# Exploring a nanobody's interface with a Psychrobacter phospholipid-binding protein

The target is a phospholipid-binding protein from Psychrobacter.

Target sequence: MAKKVPEGQQCLNYNGKSPATPSMTVSNIPTGAESLVFVYNDVSNKRMQHGGHGIVEFALPEGATSAEVPRVFGHTYEVPVGIEMVAEYRNRKGEAGGAYKPPCSGGKNHLYTVDVQAWQGDSVLAETTVEMGRY

Starting nanobody, numbered sequentially along the chain: QVQLAESGGGLVQPGGSLRLSCSASGGDFSKFDYGWYRQAPGKQRELVASILSDESSETNYADSVKGRFTISRDNVEKRVYLEMNNLKPEDTAVYYCNADDDDDEYWGQGTQVTVSS

Predicted starting complex, target first:
Amino acid sequence: MAKKVPEGQQCLNYNGKSPATPSMTVSNIPTGAESLVFVYNDVSNKRMQHGGHGIVEFALPEGATSAEVPRVFGHTYEVPVGIEMVAEYRNRKGEAGGAYKPPCSGGKNHLYTVDVQAWQGDSVLAETTVEMGRY
Amino acid sequence: QVQLAESGGGLVQPGGSLRLSCSASGGDFSKFDYGWYRQAPGKQRELVASILSDESSETNYADSVKGRFTISRDNVEKRVYLEMNNLKPEDTAVYYCNADDDDDEYWGQGTQVTVSS
């Protein structure tokens, strides 16, 4: 059964209600990882497939092998403590920018994913892609 | 700038058929996802059908219209169609054409469809 983006978690243009990134507990973090980078994508849209919905970084405590990652609210540059914006999302013309763009296809059934990367310095130690859902 | 214009609405009896057409001008027709939305008085606008710009031209339909409505497009004539069959009073609404490529989004002015005996 195809996973769907929960009602209200779509962009404000389509009646989202305080939309934010999904809650995530990341486990099996490689030893030596210093941060997690989250790359938010719309894989049904060529222009949005490589972090077009935003890229953020979560700093890991020394020695962490799992982490509970805070939600990042859409449509704002404000990020929670422990999160830094790596790249703002791709804007429509005249649209305000921010760190995370919620799903915004208008219900056209696009597939949204997040790439979760564990980093040490300039090296990616591990990467996985998680399906966020269709909208 | 893309301009969208809907046509083909009207009054029809239950069980009847209509074909809506949306002409698109002023842009690269093939790069947009297209959708038909509808809004009845006192209700929120809802997606009825969509067709993606990618090579698959994947379509999607609201549950209430599956099997009765068909979306299609003609890249040569730069038109998007909605074939509506077995129309019901519940289908009464203003129907809007939408084009979206995530840089730009465009809406038509709407065409009224009324299904009444």

Every structure and binding outcome here is computed, and none has been checked by experiment.

## 1. G35Y and E58T

The starting nanobody is our first reference. Its Gly35, in CDR1, grazes target Lys108, while Glu58, in CDR2, brushes target Asn109 and Arg134. How do G35Y and E58T alter the interaction?

The predicted interaction is greatly diminished, and the variant has no reliable placement on the target. Tyrosine may be too bulky for a glycine's space, but either substitution could be responsible.

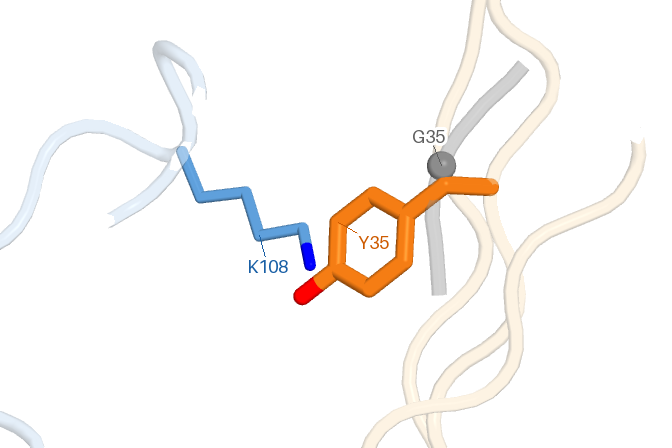
G35Y beside target Lys108, with the old side chain in gray, the new one in orange and the target in blue. In every panel, a dashed line is a polar contact in that particular model; the text counts only contacts that most of the models share.

## 2. S50L and D101N

Binder Ser50, in CDR2, rests against target Lys108, and Asp101, in CDR3, forms a salt bridge with target Arg47. Do S50L and D101N make the nanobody bind better?

No, it is predicted to bind far worse, with no convincing bound arrangement. Crowding by leucine and the loss of aspartate's charge are both plausible causes.

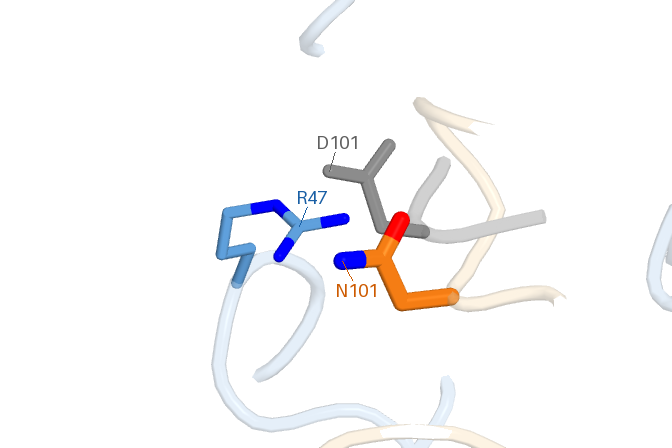
D101N with target Arg47.

## 3. D104N

Asp104, in CDR3, makes only glancing contact with target Arg92 and Lys93. What's the likely effect of D104N?

Likely no real change, so the reference stays. Asparagine still grazes Arg92, suggesting that the charge matters little in this arrangement. Binder Asp101 also loses its salt bridge to target Arg47, at no apparent cost.

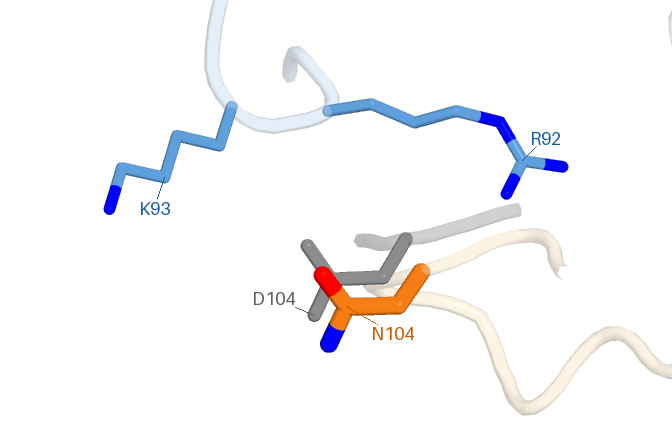
D104N with target Arg92 and Lys93.

## 4. D100E and E105D

In CDR3, Asp100 forms a salt bridge with target Arg92, and Glu105 hydrogen-bonds to target Asn13 and Tyr14. Is combining D100E and E105D beneficial, detrimental or neutral?

Strongly detrimental in the prediction, which finds no dependable complex. Both substitutions preserve charge, so side-chain reach probably matters at one or both positions.

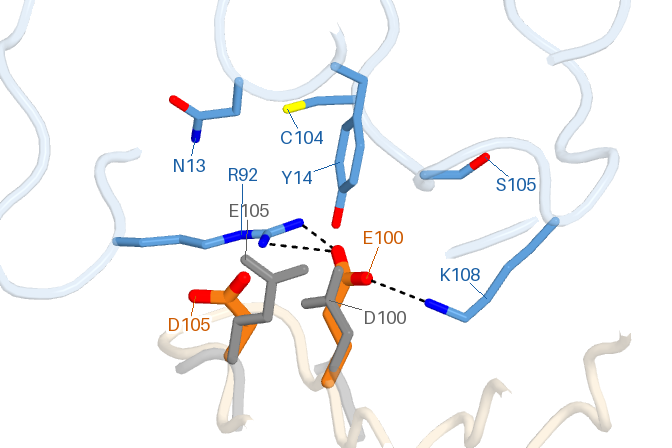
D100E and E105D with target residues including Asn13, Tyr14 and Arg92.

## 5. D33G and D101E

Asp33, in CDR1, lies against target Lys108 and hydrogen-bonds to target His110, while binder Asp101 pairs with target Arg47. Do D33G and D101E impair binding?

Yes, predicted binding is severely impaired, and the docking becomes uncertain. Glycine has no side chain to offer His110, which may explain the loss, although the longer acid at 101 could contribute.

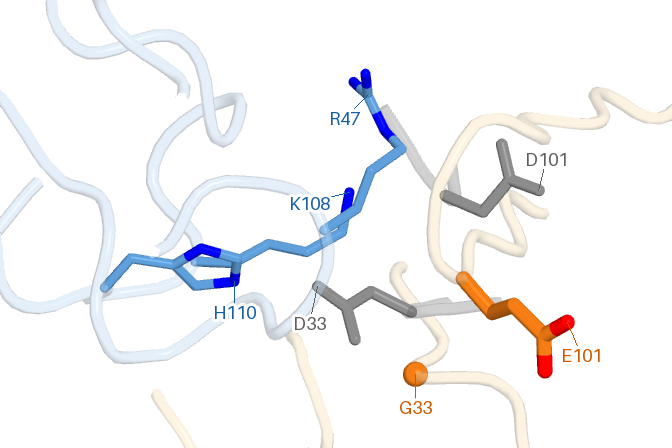
D33G and D101E with target Arg47, Lys108 and His110.

## 6. E58Y

Binder Glu58 only skims target Asn109 and Arg134. How is binding affected by E58Y?

Very negatively, according to the prediction, with no trustworthy binding geometry. Glutamate's faint contacts don't explain a loss this large.

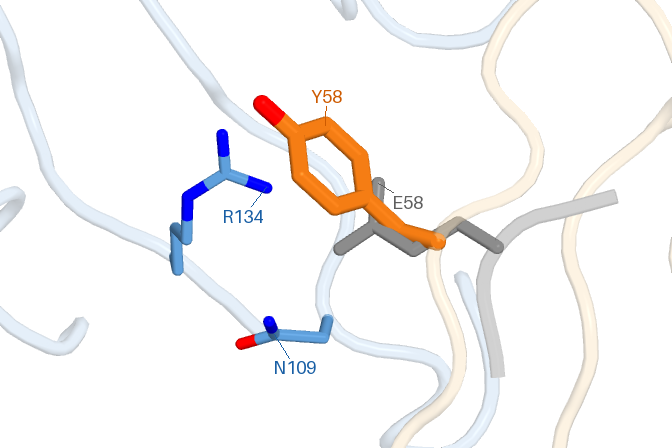
E58Y with target Asn109 and Arg134.

## 7. G35D

Binder Gly35 sits just within reach of target Lys108. How does G35D alter the interaction?

The computed interaction is much weaker, and no clear docking emerges. An acid beside a lysine looks attractive, but this position may lack room for a side chain, which would also fit the tyrosine variant.

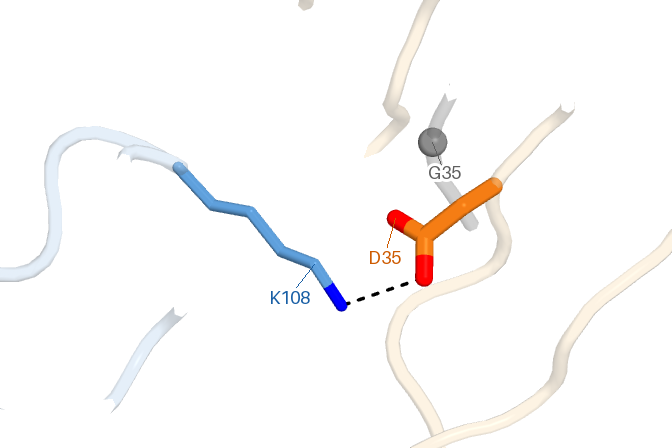
G35D with target Lys108.

## 8. Y34D and D103Y

Tyr34, in CDR1, grazes target Lys108. Asp103, in CDR3, forms salt bridges with target Arg47 and Arg90 and a backbone hydrogen bond with target Lys93. Do Y34D and D103Y improve binding?

No, predicted binding stays about the same, and neither is kept. Binder Asp34 still grazes Lys108, while Tyr103 trades the polar contacts for packing against Arg47. New contacts elsewhere, including a hydrogen bond from binder Glu58 to target Asn109, may offset the lost salt bridges.

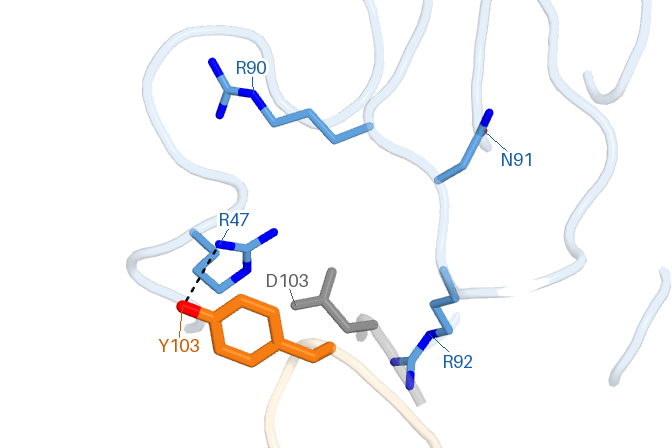
D103Y with target Arg47, Arg90, Asn91 and Arg92.

## 9. N98G

Asn98, at the base of CDR3, hydrogen-bonds to target Lys108. What's the likely effect of N98G?

Likely a large loss in binding, with the nanobody's position left unresolved. Glycine removes the amide that accepts the lysine's hydrogen bond, and it may also loosen the loop's base.

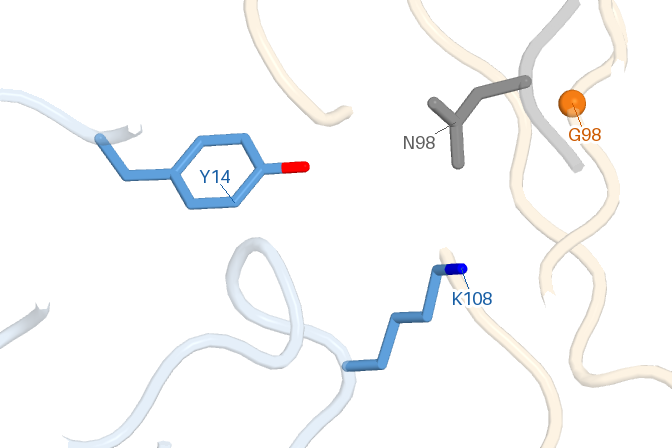
N98G with target Tyr14 and Lys108.

## 10. D33S

Binder Asp33 touches target Lys108 and hydrogen-bonds to target His110. Is D33S beneficial, detrimental or neutral?

Detrimental to predicted binding, and the complex cannot be placed with confidence. Serine can hydrogen-bond, but being shorter and uncharged, it probably suits these neighbours less well.

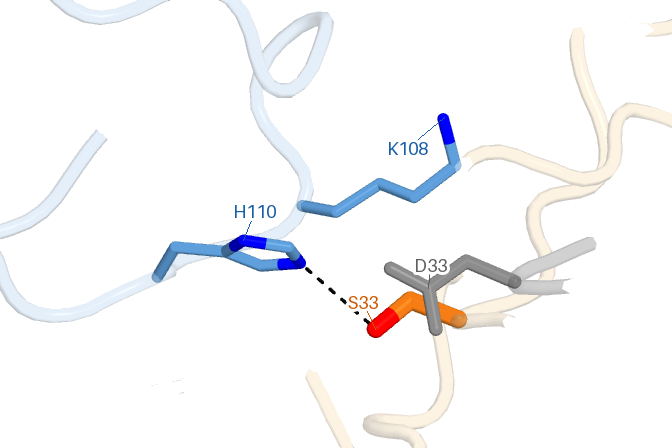
D33S with target Lys108 and His110.

## 11. E105P

Binder Glu105 hydrogen-bonds to target Asn13 and Tyr14. Does E105P impair binding?

No, it greatly improves predicted binding, and this variant becomes the reference. Proline packs against the same residues. Binder Asn98 and Asp100 gain hydrogen bonds to target Tyr14, and Asp100 gains a salt bridge to target Lys108, although binder Asn60 lets go of target Gly107 and Asn109. Proline's ring restricts the backbone, which may hold CDR3 in a shape that fits around Tyr14.

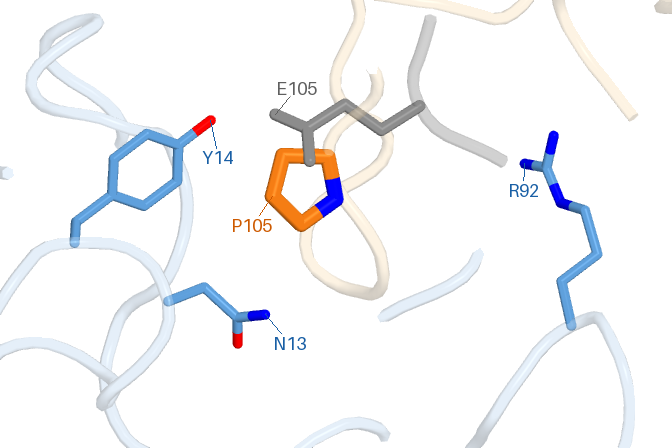
E105P with target Asn13, Tyr14 and Arg92.

## 12. S57P and D103Q

Ser57, in CDR2, has no lasting target contact. In the new reference, binder Asp103 meets the target by packing against Asn91, hydrogen-bonding to the Arg92 backbone and forming a salt bridge with Lys101. How is binding affected by S57P and D103Q?

Positively, in the prediction, and both join the reference. Gln103 gives up the salt bridge, keeps the other contacts and adds packing against Arg92. Binder Asp104 gains hydrogen bonds to target Asn13 and Glu95. Pro57 stays off the target but could stiffen its own loop, so the credit cannot be assigned.

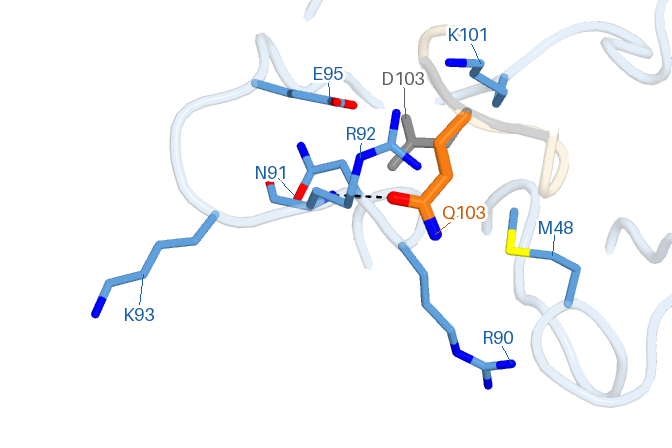
D103Q with target residues including Asn91, Arg92 and Lys101.

## 13. D33E and E58D

Binder Asp33 still engages target Lys108 and His110, while binder Glu58 brushes target Asn109. How do D33E and E58D alter the interaction?

The modelled interaction is diminished. Glu33 keeps the hydrogen bond and packs against both partners, while Asp58 loses its light touch on the target. These small contact changes offer no clear explanation.

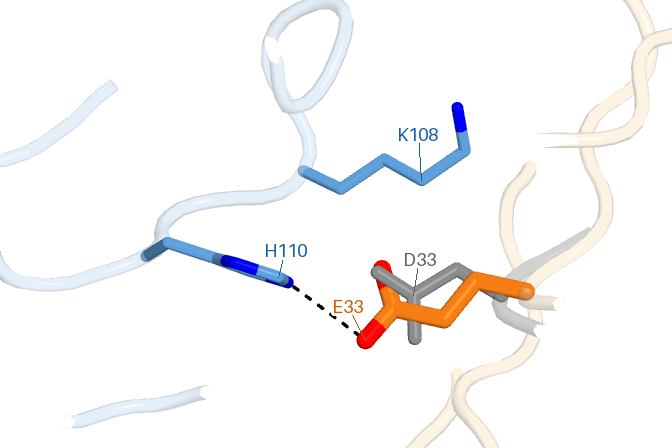
D33E with target Lys108 and His110.

## 14. P105D

Binder Pro105 nestles against target Asn13 and Tyr14. Does P105D make the nanobody bind better?

No, it is expected to bind far worse. Aspartate only skims those residues and target Arg92, and binder Asn98 and Asp100 lose their hydrogen bonds to Tyr14. Those bonds arrive and leave with proline, supporting the idea that it organizes its neighbours.

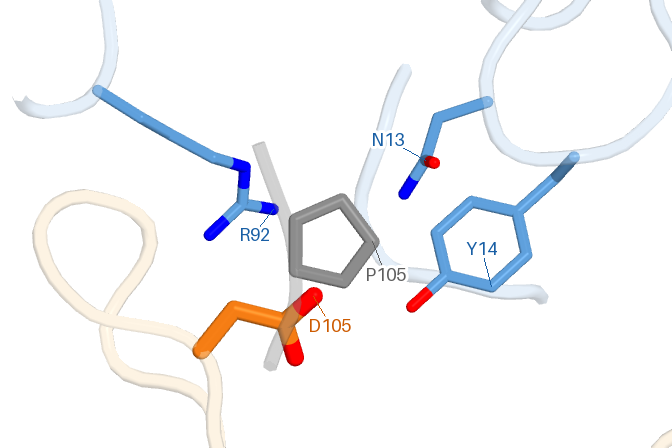
P105D with target Asn13, Tyr14 and Arg92.

## 15. S53N

Ser53, in CDR2, makes no consistent contact with the target. What's the likely effect of S53N?

Likely little change, and serine stays. Asparagine just reaches target Arg47, apparently too lightly to matter.

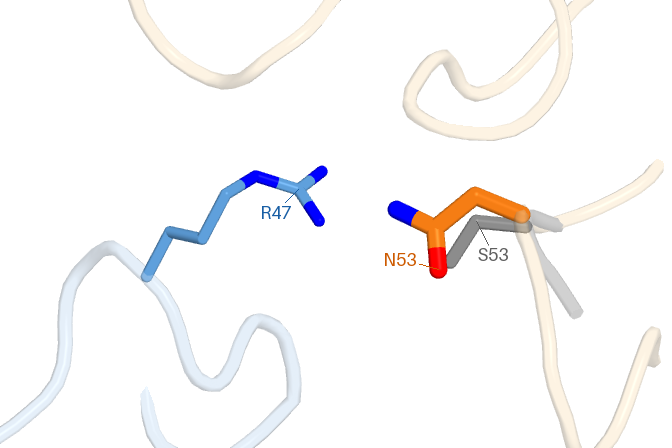
S53N with target Arg47.

## 16. D100F

Binder Asp100 hydrogen-bonds to target Tyr14, packs against it and target Ser105, and forms a salt bridge with target Lys108. Is D100F beneficial, detrimental or neutral?

Highly detrimental to computed binding. Phenylalanine rests against target Cys104 and Ser105 but makes neither polar interaction, and binder Asp102 loses its hydrogen bond to the Cys104 backbone. Hydrophobic bulk seems a poor replacement for a small polar group here.

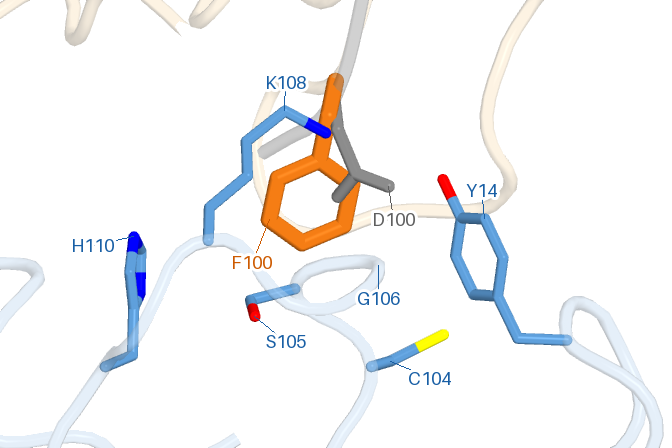
D100F with target residues including Tyr14, Cys104, Ser105 and Lys108.

## 17. D100E and D104E

Binder Asp100 links target Tyr14 and Lys108. Binder Asp104 hydrogen-bonds to target Asn13, uses its backbone to bond to target Arg92 and Glu95, and forms a salt bridge with target Lys101. Do D100E and D104E impair binding?

Yes, predicted binding is impaired. The glutamates keep the hydrogen bonds to Tyr14 and Asn13, but the lysine salt bridges and the backbone bond to Glu95 disappear. The extra length may misplace the charges, though neither substitution is tested alone.

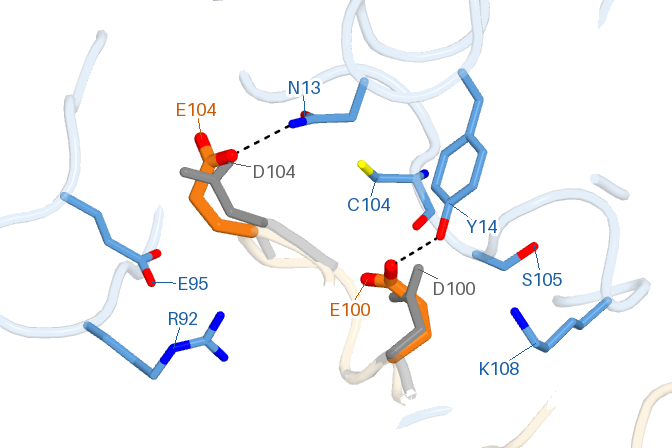
D100E and D104E with target residues including Asn13, Tyr14, Glu95 and Lys108.

## 18. E55D and D102G

Glu55, in CDR2, grazes target Lys46. Asp102, in CDR3, tucks among target Asp42, Met48, His53, Cys104 and Tyr112, hydrogen-bonding to His53, Tyr112 and the Cys104 backbone while lying near Asp42's negative charge. How is binding affected by E55D and D102G?

Predicted binding improves, and this variant becomes the reference. Asp55 packs against Lys46, Gly102 makes a backbone hydrogen bond to target Lys101, and binder Gln103 gains packing against target Arg47. Relief of repulsion from Asp42 may outweigh the lost hydrogen bonds, but the closer contact with Lys46 could also contribute.

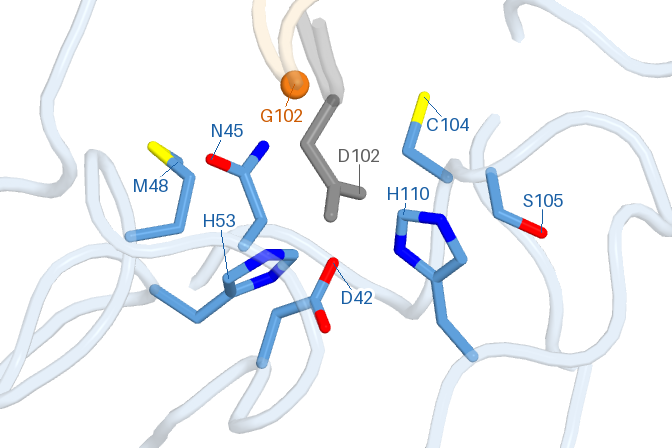
D102G with target residues including Asp42, Met48, His53 and Cys104.

## What this target wants from a binder

The best design carries E55D, S57P, D102G, D103Q and E105P, and is predicted to bind far better than the starting nanobody, with a confidently modelled interface.

Final sequence: QVQLAESGGGLVQPGGSLRLSCSASGGDFSKFDYGWYRQAPGKQRELVASILSDDSPETNYADSVKGRFTISRDNVEKRVYLEMNNLKPEDTAVYYCNADDGQDPYWGQGTQVTVSS

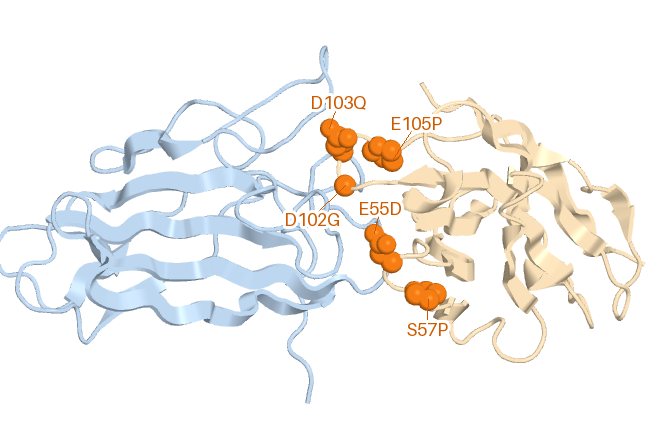
The final complex, with the target in pale blue, the binder in pale orange and the side chains that differ from the start as orange spheres.

The predictions favor a binder that surrounds target Lys108. Binder Tyr37 and Asn98 hydrogen-bond to it, while Asp33, Leu47, Ser50 and Leu52 pack against it, so the framework contributes alongside the loops. Aspartate, which also bonds to target His110, fares best among the residues tried at 33, and glycine fares best at 35.

Around target Asn13 and Tyr14, they favor proline at binder position 105, the only substitution shown to help by itself. Short polar side chains on binder Asn98, Asp100 and Asp104 supply hydrogen bonds, while the aromatic Tyr37 and Trp107 pack against Tyr14.

Target Arg47 and Arg92 are met by an acid at binder position 101 and a neutral glutamine at 103, and target Lys46 by binder Asp55. Despite these basic residues, more negative charge is not always better: every improved variant removes an acid from CDR3, including the one beside target Asp42.

The predictions argue against aspartate at binder positions 35 and 105, aromatic bulk at 58 and 100, and trimming Asp33 or Asn98. Even swaps between aspartate and glutamate deserve care, since variants that preserve every charge can still lose predicted binding.